A binder at this site on a peptidase S26 domain-containing protein from Alphaproteobacteria faced a mixed chemical problem: covering aliphatic and aromatic side chains spread across β-strands while accommodating the polar groups among them.

Target sequence: MSDPVVIPLSAVASQTVLVPLSSQSIQLDIAQLATGLFMNITLNGTLVMAGVLCQDRTWIVRKSYFGLPGDLVFVDTMGTDDPDYSGLGKRYLLYYQEGQNV

Starting minibinder, 91 residues: GKRRPNGFYYFSEKFLEKVDKEDLQDFLSRFLTPEFIEWQAKMFDAKSLLRFLRLVKEQPDYKKSPEIRKVARRAIRDLAKKNPEAKKLLQ

The two are predicted to dock like this:
């Protein structure tokens, strides 16, 4: 199992991140709503997950439903709080772990 | 993470066939807000949005909340401009 990769994020309320993970084109749409931080995932141009509530130390994909050979997880580096937009990229880091939940 | 259930959903045909309906309903009862609907309406392609808006109309909150009905019907009207099948949701 390789080392996890940090996905760079900006501390903004809404962003789209395009990142290659495991040789695949991944688009993450991340938005801060009043009820939490949410994520949509597009794999190779096809929307495959939507409306995922981002939670601290909680795997996002959890199963290999759509061919991503790994998973995503937020980690609060200062505690156990769920991520919010103001701490993205610093307090709240998003990791990709190849081999996770495959 | 372990402090509360991870709520998520997506509208692939495979997911909708296999999702635990009680888990999906629990998530929607907590997080299907006007703001959530507006965000998804911006992000979804027309086919996915149609599926989502059908699901929204089936929810108790659609029947009970004027705010949810307002934003959902606006999204349906906008979608109907490019997808005539969406007109059926305006009833």
């Amino acid at each position: 199992m390789s080392d996890p990769v940090v996905i760079p994020l900006s501390a903004v309320a809404s962003q789209t991140v395009l990142v290659p993970l495991s040789s695949q084109s991944i688009q993450l749409d991340i938005a801060q709503l009043a009820t939490g931080l949410f994520m949509n995932i597009t794999l190779n141009g096809t929307l495959v997950m939507a409306g995922v509530l981002c939670q601290d130390r909680t795997w996002i994909v959890r199963k290999s439903y759509f061919g991503l050979p790994g998973d995503l997880v937020f980690v609060d580096t200062m505690g156990t709080d769920d991520p919010d937009y103001s701490g993205l990229g610093k307090r709240y880091l998003l990791y990709y772990q190849e081999g996770q939940n495959v | 993470g372990k402090r509360r259930p991870n709520g998520f959903y997506y509208f692939s045909e495979k997911f909708l066939e296999k999702v635990d309906k009680e888990d999906l309903q629990d998530f929607l009862s907590r997080f299907l807000t006007p703001e959530f609907i507006e965000w998804q309406a911006k992000m979804f392609d027309a086919k996915s949005l149609l599926r989502f808006l059908r699901l929204v109309k089936e929810q108790p909150d659609y029947k009970k909340s004027p705010e949810i009905r307002k934003v959902a019907r606006r999204a349906i009207r906008d979608l109907a401009k490019k997808n005539p099948e969406a007109k059926k949701l305006l009833q």

All structures and effects on binding were computational predictions, and none was measured. Each step modified the best design so far, termed the reference. Substitutions always refer to the binder, and target residues are identified as such.

For the Phe36→Arg variant, predicted binding strength fell sharply. Phe36, in helix 3, had packed against target Leu33, Phe38 and Gly51, and the variant could not be placed reliably. A charged guanidinium group was probably ill suited to this nonpolar patch.

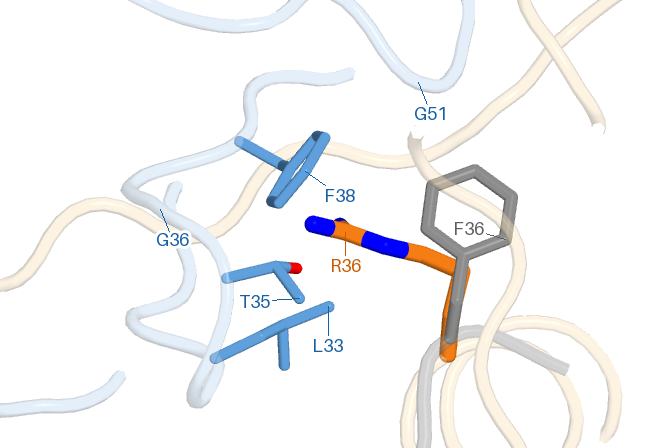
Phe36→Arg overlaid on the reference pose near target Leu33, Phe38 and Gly51, with the old side chain gray, the new one orange and target residues blue. These views use one predicted model apiece and draw its polar contacts as dashes; the text goes by what most predictions agree on, which may be fewer bonds.

Variant Phe27→Gln/Trp39→Asn/Met43→Tyr had much lower predicted affinity than the reference. Phe27 in helix 2 had touched target Phe38. In helix 3, Trp39 had spanned target Ala31, Leu33, Phe38, Met39 and Asn40, and Met43 had rested on target Asp29. No dependable binding mode remained, plausibly through loss of aromatic packing, although the individual effects were not separable.

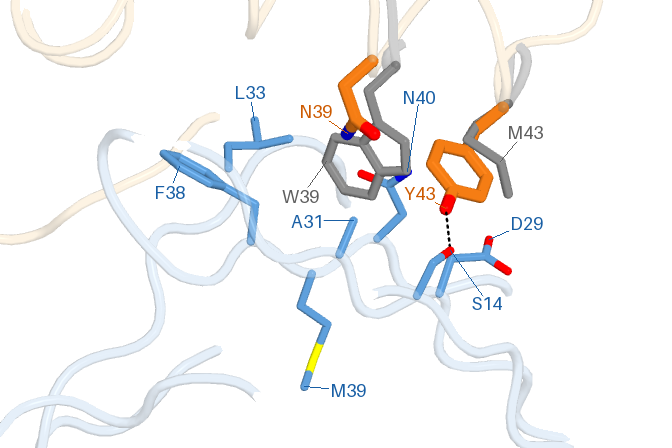
Trp39→Asn/Met43→Tyr near target Asp29, Leu33, Phe38 and Asn40.

Gly1→Ile/Tyr9→Thr/Trp39→Lys was predicted to leave the binder far less able to bind. Of the loop residues, Gly1 had lacked a stable contact, and Tyr9 had formed a backbone-to-backbone hydrogen bond with target Ala50. The variant's placement was uncertain. Exchanging the broad indole for a charged chain was a likely cause, but was not tested alone.

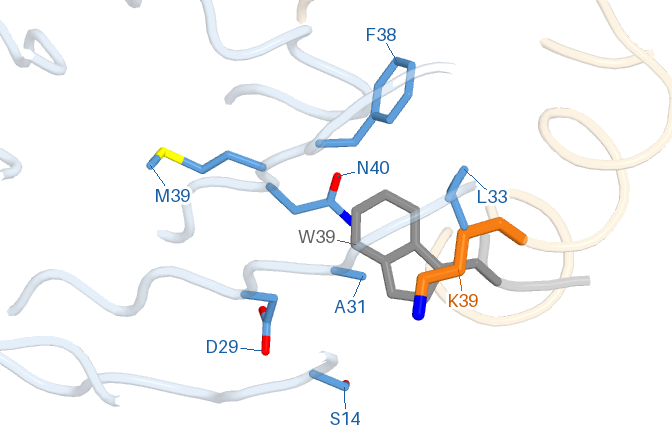
Trp39→Lys near target Ala31, Leu33, Phe38 and Asn40.

With Phe44→Ser, computed binding weakened greatly. Phe44, in the loop after helix 3, had lain against target Leu47 and Ala50. No well-defined complex emerged, suggesting that serine was too small or too polar to cover them.

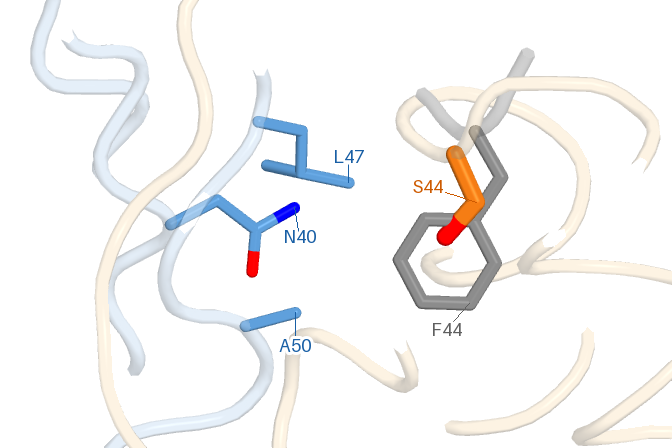
Phe44→Ser overlaid on the reference pose beside target Asn40, Leu47 and Ala50.

Variant Met43→Lys had higher predicted affinity and became the reference. Lysine kept methionine's packing against target Asp29 and added a salt bridge to it, while binder Arg3 lost its salt bridge to target Asp82. The gain probably arose because lysine offered a similarly flexible chain with a charge complementary to the carboxylate.

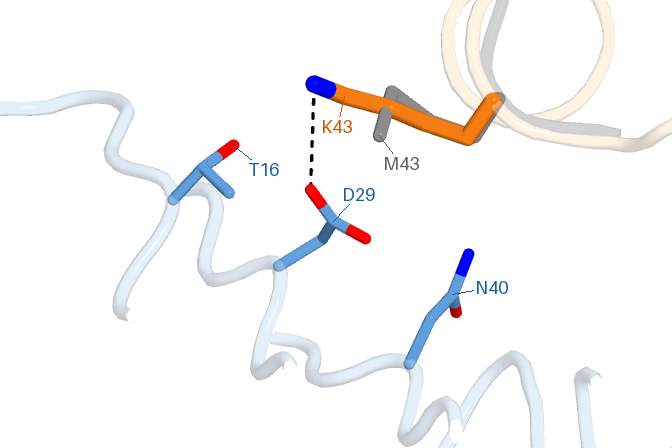
Met43→Lys near target Thr16, Asp29 and Asn40.

Gly1→Asp/Tyr10→Leu/Glu35→Leu was expected to make the design much less capable of binding. Gly1 had no persistent partner, and loop residue Tyr10 had only grazed target Leu47, Val48 and Ala50. Glu35 in helix 3 had packed against target Leu33 and hydrogen-bonded to the backbone of target Ala34. Leucine's side chain cannot form that bond, which may partly explain why no reliable pose was found.

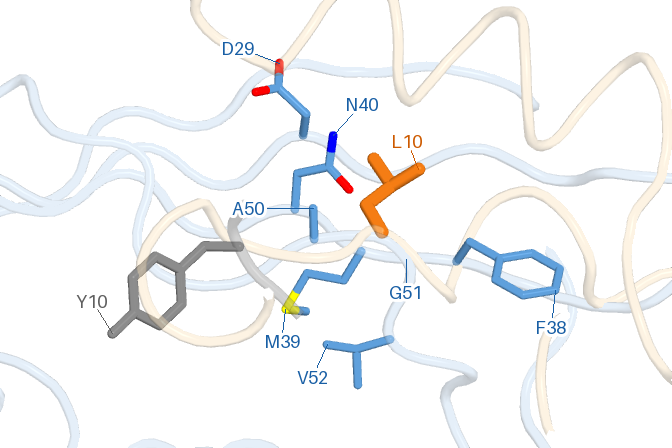
Tyr10→Leu overlaid on the reference pose, with target Phe38, Asn40, Ala50 and Val52.

For Gln40→Phe/Ser48→Gln/Lys64→Ser, modelled binding strength dropped steeply. Gln40 in helix 3 had hydrogen-bonded to target Asn40, whereas Ser48 in helix 4 had merely brushed target Leu47 and Lys64 in helix 5 had no lasting contact. The complex became poorly defined, with position 40 the most plausible source.

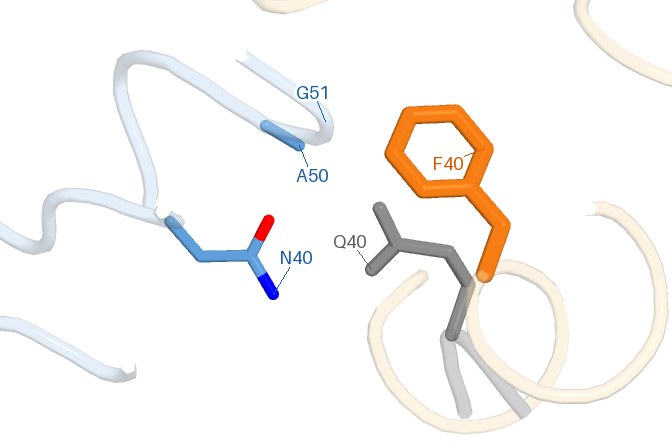
Gln40→Phe near target Asn40, Ala50 and Gly51.

Variant Phe27→Leu/Glu35→Asp/Gln40→Asn fell far below the reference in predicted affinity. The original residues had engaged target Phe38, target Leu33 and Ala34, and target Asn40, respectively. Each substitution shortened a side chain while retaining its general character, yet no trustworthy pose resulted. Reduced reach at one or more positions may have been responsible.

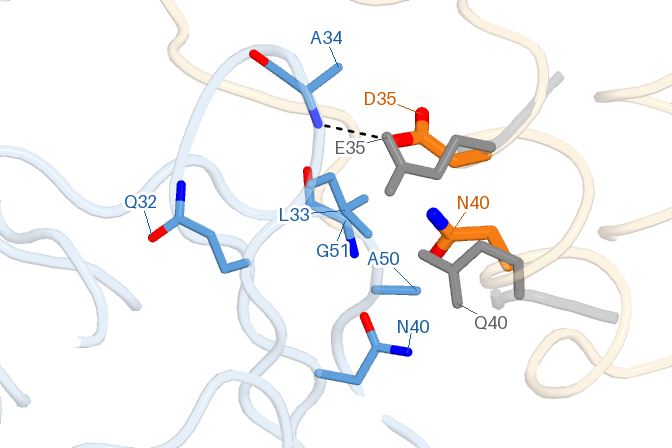
Glu35→Asp/Gln40→Asn near target Leu33, Ala34 and Asn40.

Gln40→Phe alone was predicted to leave the binder much less able to engage the target. The ring packed against target Ala50 and Gly51, but the hydrogen bond to target Asn40 disappeared, and binder Trp39 and Lys43 lost their packing against target Asp29. The new nonpolar contact apparently could not offset a missing polar partner and disturbed neighbours.

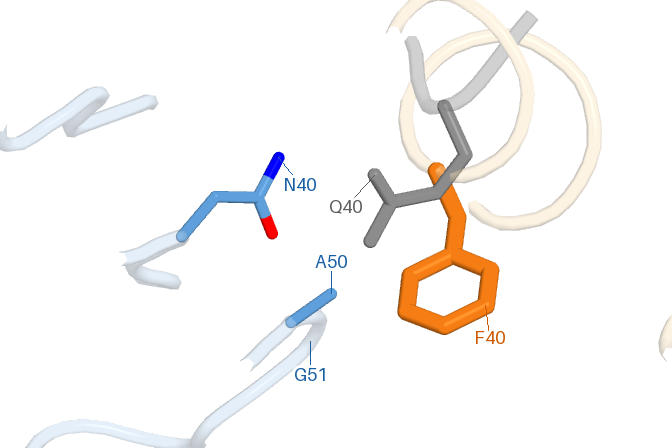
The single substitution Gln40→Phe beside target Asn40, Ala50 and Gly51.

For Glu35→Ile, computed binding strength declined severely, and the binder's position became uncertain. Isoleucine could not reproduce glutamate's hydrogen bond to the backbone of target Ala34, and its β-branching may also have suited helix 3 poorly.

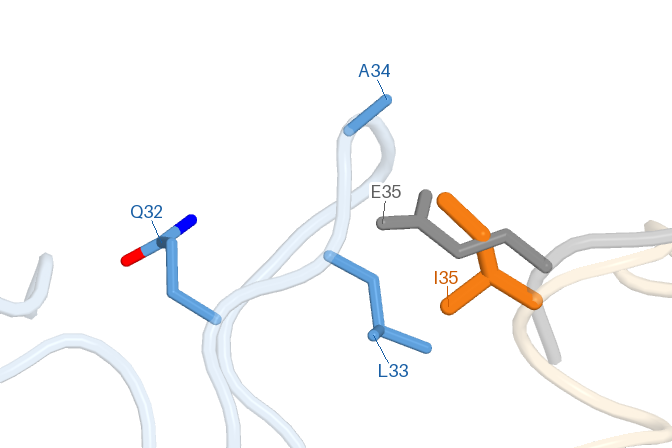
Glu35→Ile overlaid on the reference pose near target Gln32, Leu33 and Ala34.

Variant Phe44→Gly showed far lower modelled affinity than the reference. Glycine removed the side chain that had covered target Leu47 and Ala50, and no convincing complex formed. Together with the serine result, this suggested a need for nonpolar bulk here.

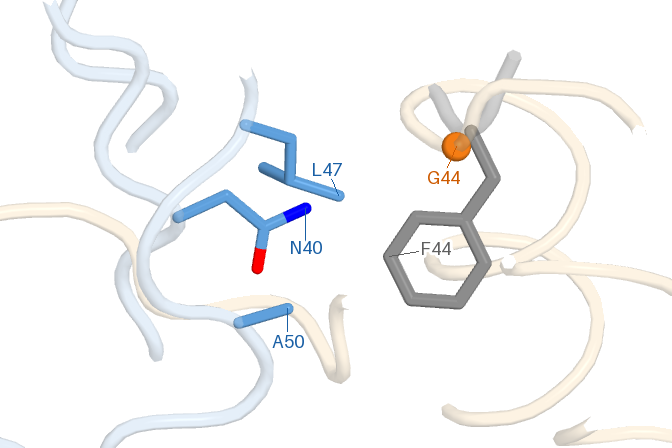
Phe44→Gly overlaid on the reference pose beside target Asn40, Leu47 and Ala50.

Phe31→Tyr was predicted to leave the design better able to bind, and joined Lys43 in the reference. At this helix 2 position, both rings packed against target Thr35, Phe38 and Leu53. The hydroxyl may have suited the partly polar surroundings, but the unchanged contacts did not explain the gain.

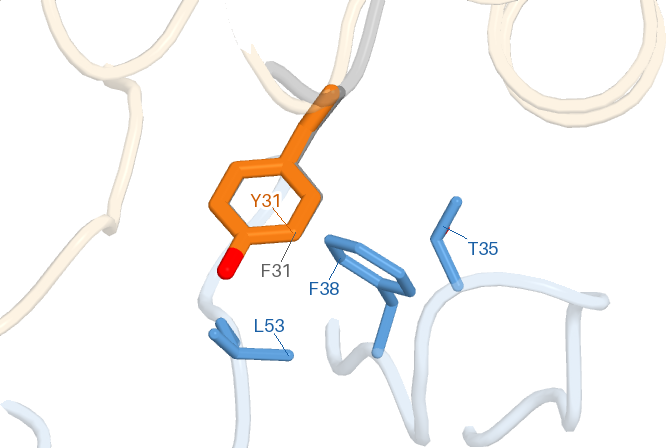
Phe31→Tyr near target Thr35, Phe38 and Leu53.

For Phe8→Gln, predicted binding strength held roughly steady. This loop phenylalanine had only skimmed target Met49 through Val52. Glutamine packed against target Met49 and hydrogen-bonded to the backbone of target Ile60 and Val61, perhaps just repaying the cost of desolvating its amide. The substitution was not retained.

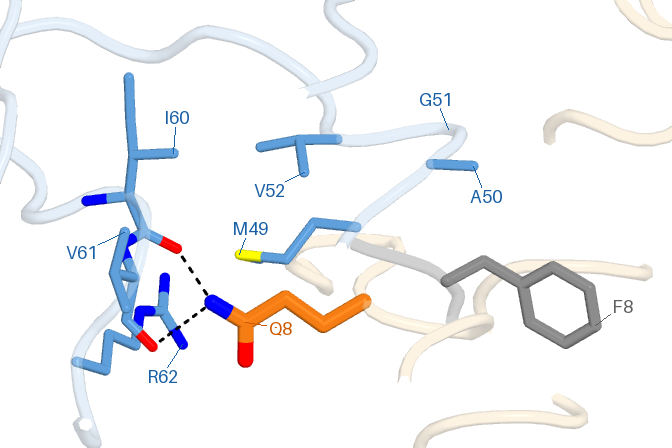
Phe8→Gln near target Met49, Val52, Ile60 and Val61.

Variant Phe11→Tyr was similar to the reference in computed affinity. In the same loop, marginal contact with target Val48 and Met49 gave way to packing against target Thr46 and Leu47, and binder Tyr10 settled against target Met49. These contacts brought no evident advantage, so Phe11 stayed.

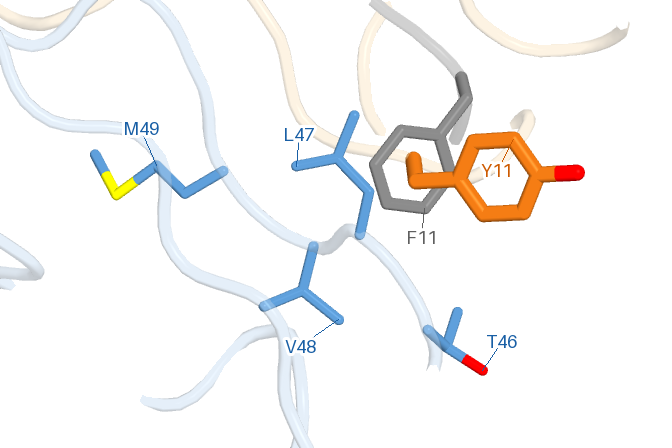
Phe11→Tyr beside target Thr46, Leu47, Val48 and Met49.

Glu35→Asp/Phe36→Met/Phe44→Leu was expected to improve the ability to bind, and all three substitutions were carried forward. Asp35 preserved the contacts with target Leu33 and Ala34, and Met36 those with target Leu33, Phe38 and Gly51. Leu44 kept target Leu47 but no longer packed against target Ala50.

Elsewhere, binder Arg4 gained a backbone hydrogen bond to target Arg62, Asn6 a backbone-to-backbone bond with target Leu53, and Phe8 packing against target Gly51, while Phe27 lost its packing against target Phe38. Smaller side chains of similar character may have let the N-terminal loop settle closer, but no single substitution could be credited.

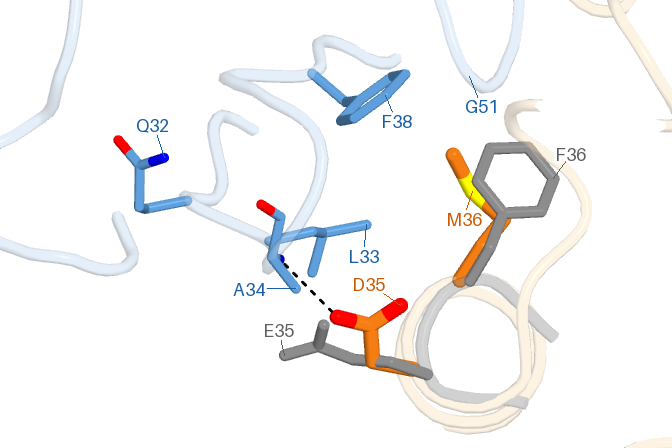
Glu35→Asp/Phe36→Met near target Leu33, Ala34, Phe38 and Gly51.

With Gly7→Leu, modelled binding strength fell drastically. Gly7, in the N-terminal loop, had lightly touched target Ala50, Gly51 and Val52, whereas leucine found no stable contact. The binder shifted, losing the hydrogen bonds from Arg4 to target Arg62 and from Asn6 to target Leu53 and Ile60. The loop probably depended on glycine's small size or backbone freedom.

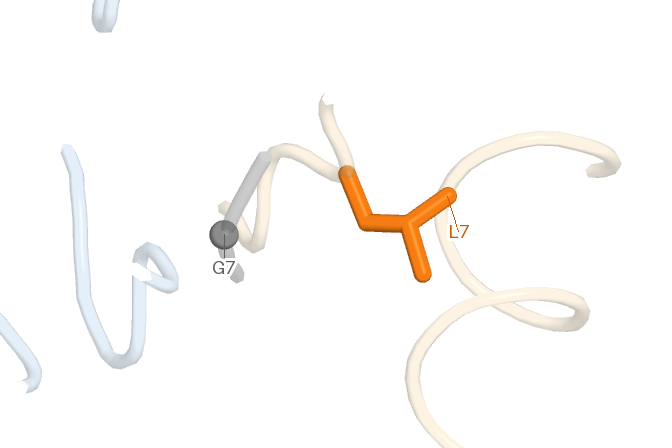
Gly7→Leu, with the reference binder superimposed on the variant's pose.

Variant Tyr31→Trp had much lower predicted affinity than the reference. Packing against target Thr35, Phe38 and Leu53 vanished as the binder moved. The Arg4 hydrogen bond and Asn6 packing with target Arg62 were also lost, as was Phe8 packing against target Gly51. The indole was probably too large for a site that accepted phenylalanine and tyrosine.

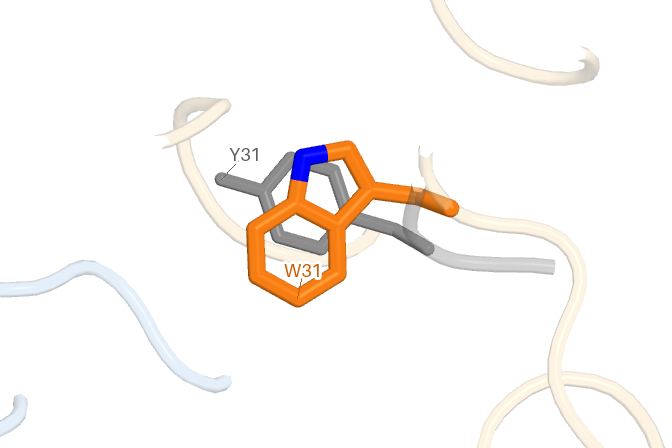
Tyr31→Trp, with the reference binder superimposed on the variant's pose.

The best design overall carried Phe31→Tyr/Glu35→Asp/Phe36→Met/Met43→Lys/Phe44→Leu. Its interface was modelled with confidence, and its predicted binding was far better than that of the starting design.

Final sequence: GKRRPNGFYYFSEKFLEKVDKEDLQDFLSRYLTPDMIEWQAKKLDAKSLLRFLRLVKEQPDYKKSPEIRKVARRAIRDLAKKNPEAKKLLQ

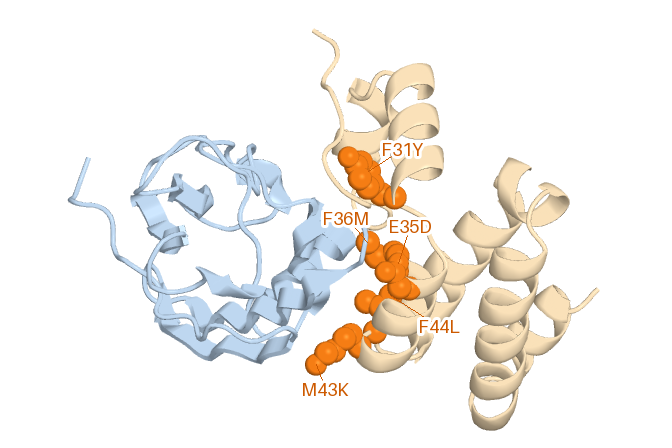
The final complex, with the target pale blue, the binder pale orange and side chains differing from the start as orange spheres.

The predictions favored a hydrophobic centre over target Leu33, Phe38, Gly51 and Leu53, supplied by binder Phe27, Tyr31, Met36 and Trp39, although positions 27 and 39 were never changed alone. Position 31 did best with tyrosine. Position 36 accommodated phenylalanine or methionine, and position 44 phenylalanine or leucine against target Leu47. The favored polar residues were glutamate or aspartate at 35 for the backbone of target Ala34, glutamine at 40 for target Asn40, and lysine at 43 for target Asp29. In the N-terminal loop, glycine was preferred at 7, while positions 8 and 11 tolerated the more polar replacements tried. The predictions argued against arginine at 36, very small residues at 44, hydrophobic replacements at 35 or 40, tryptophan at 31 and bulk at 7.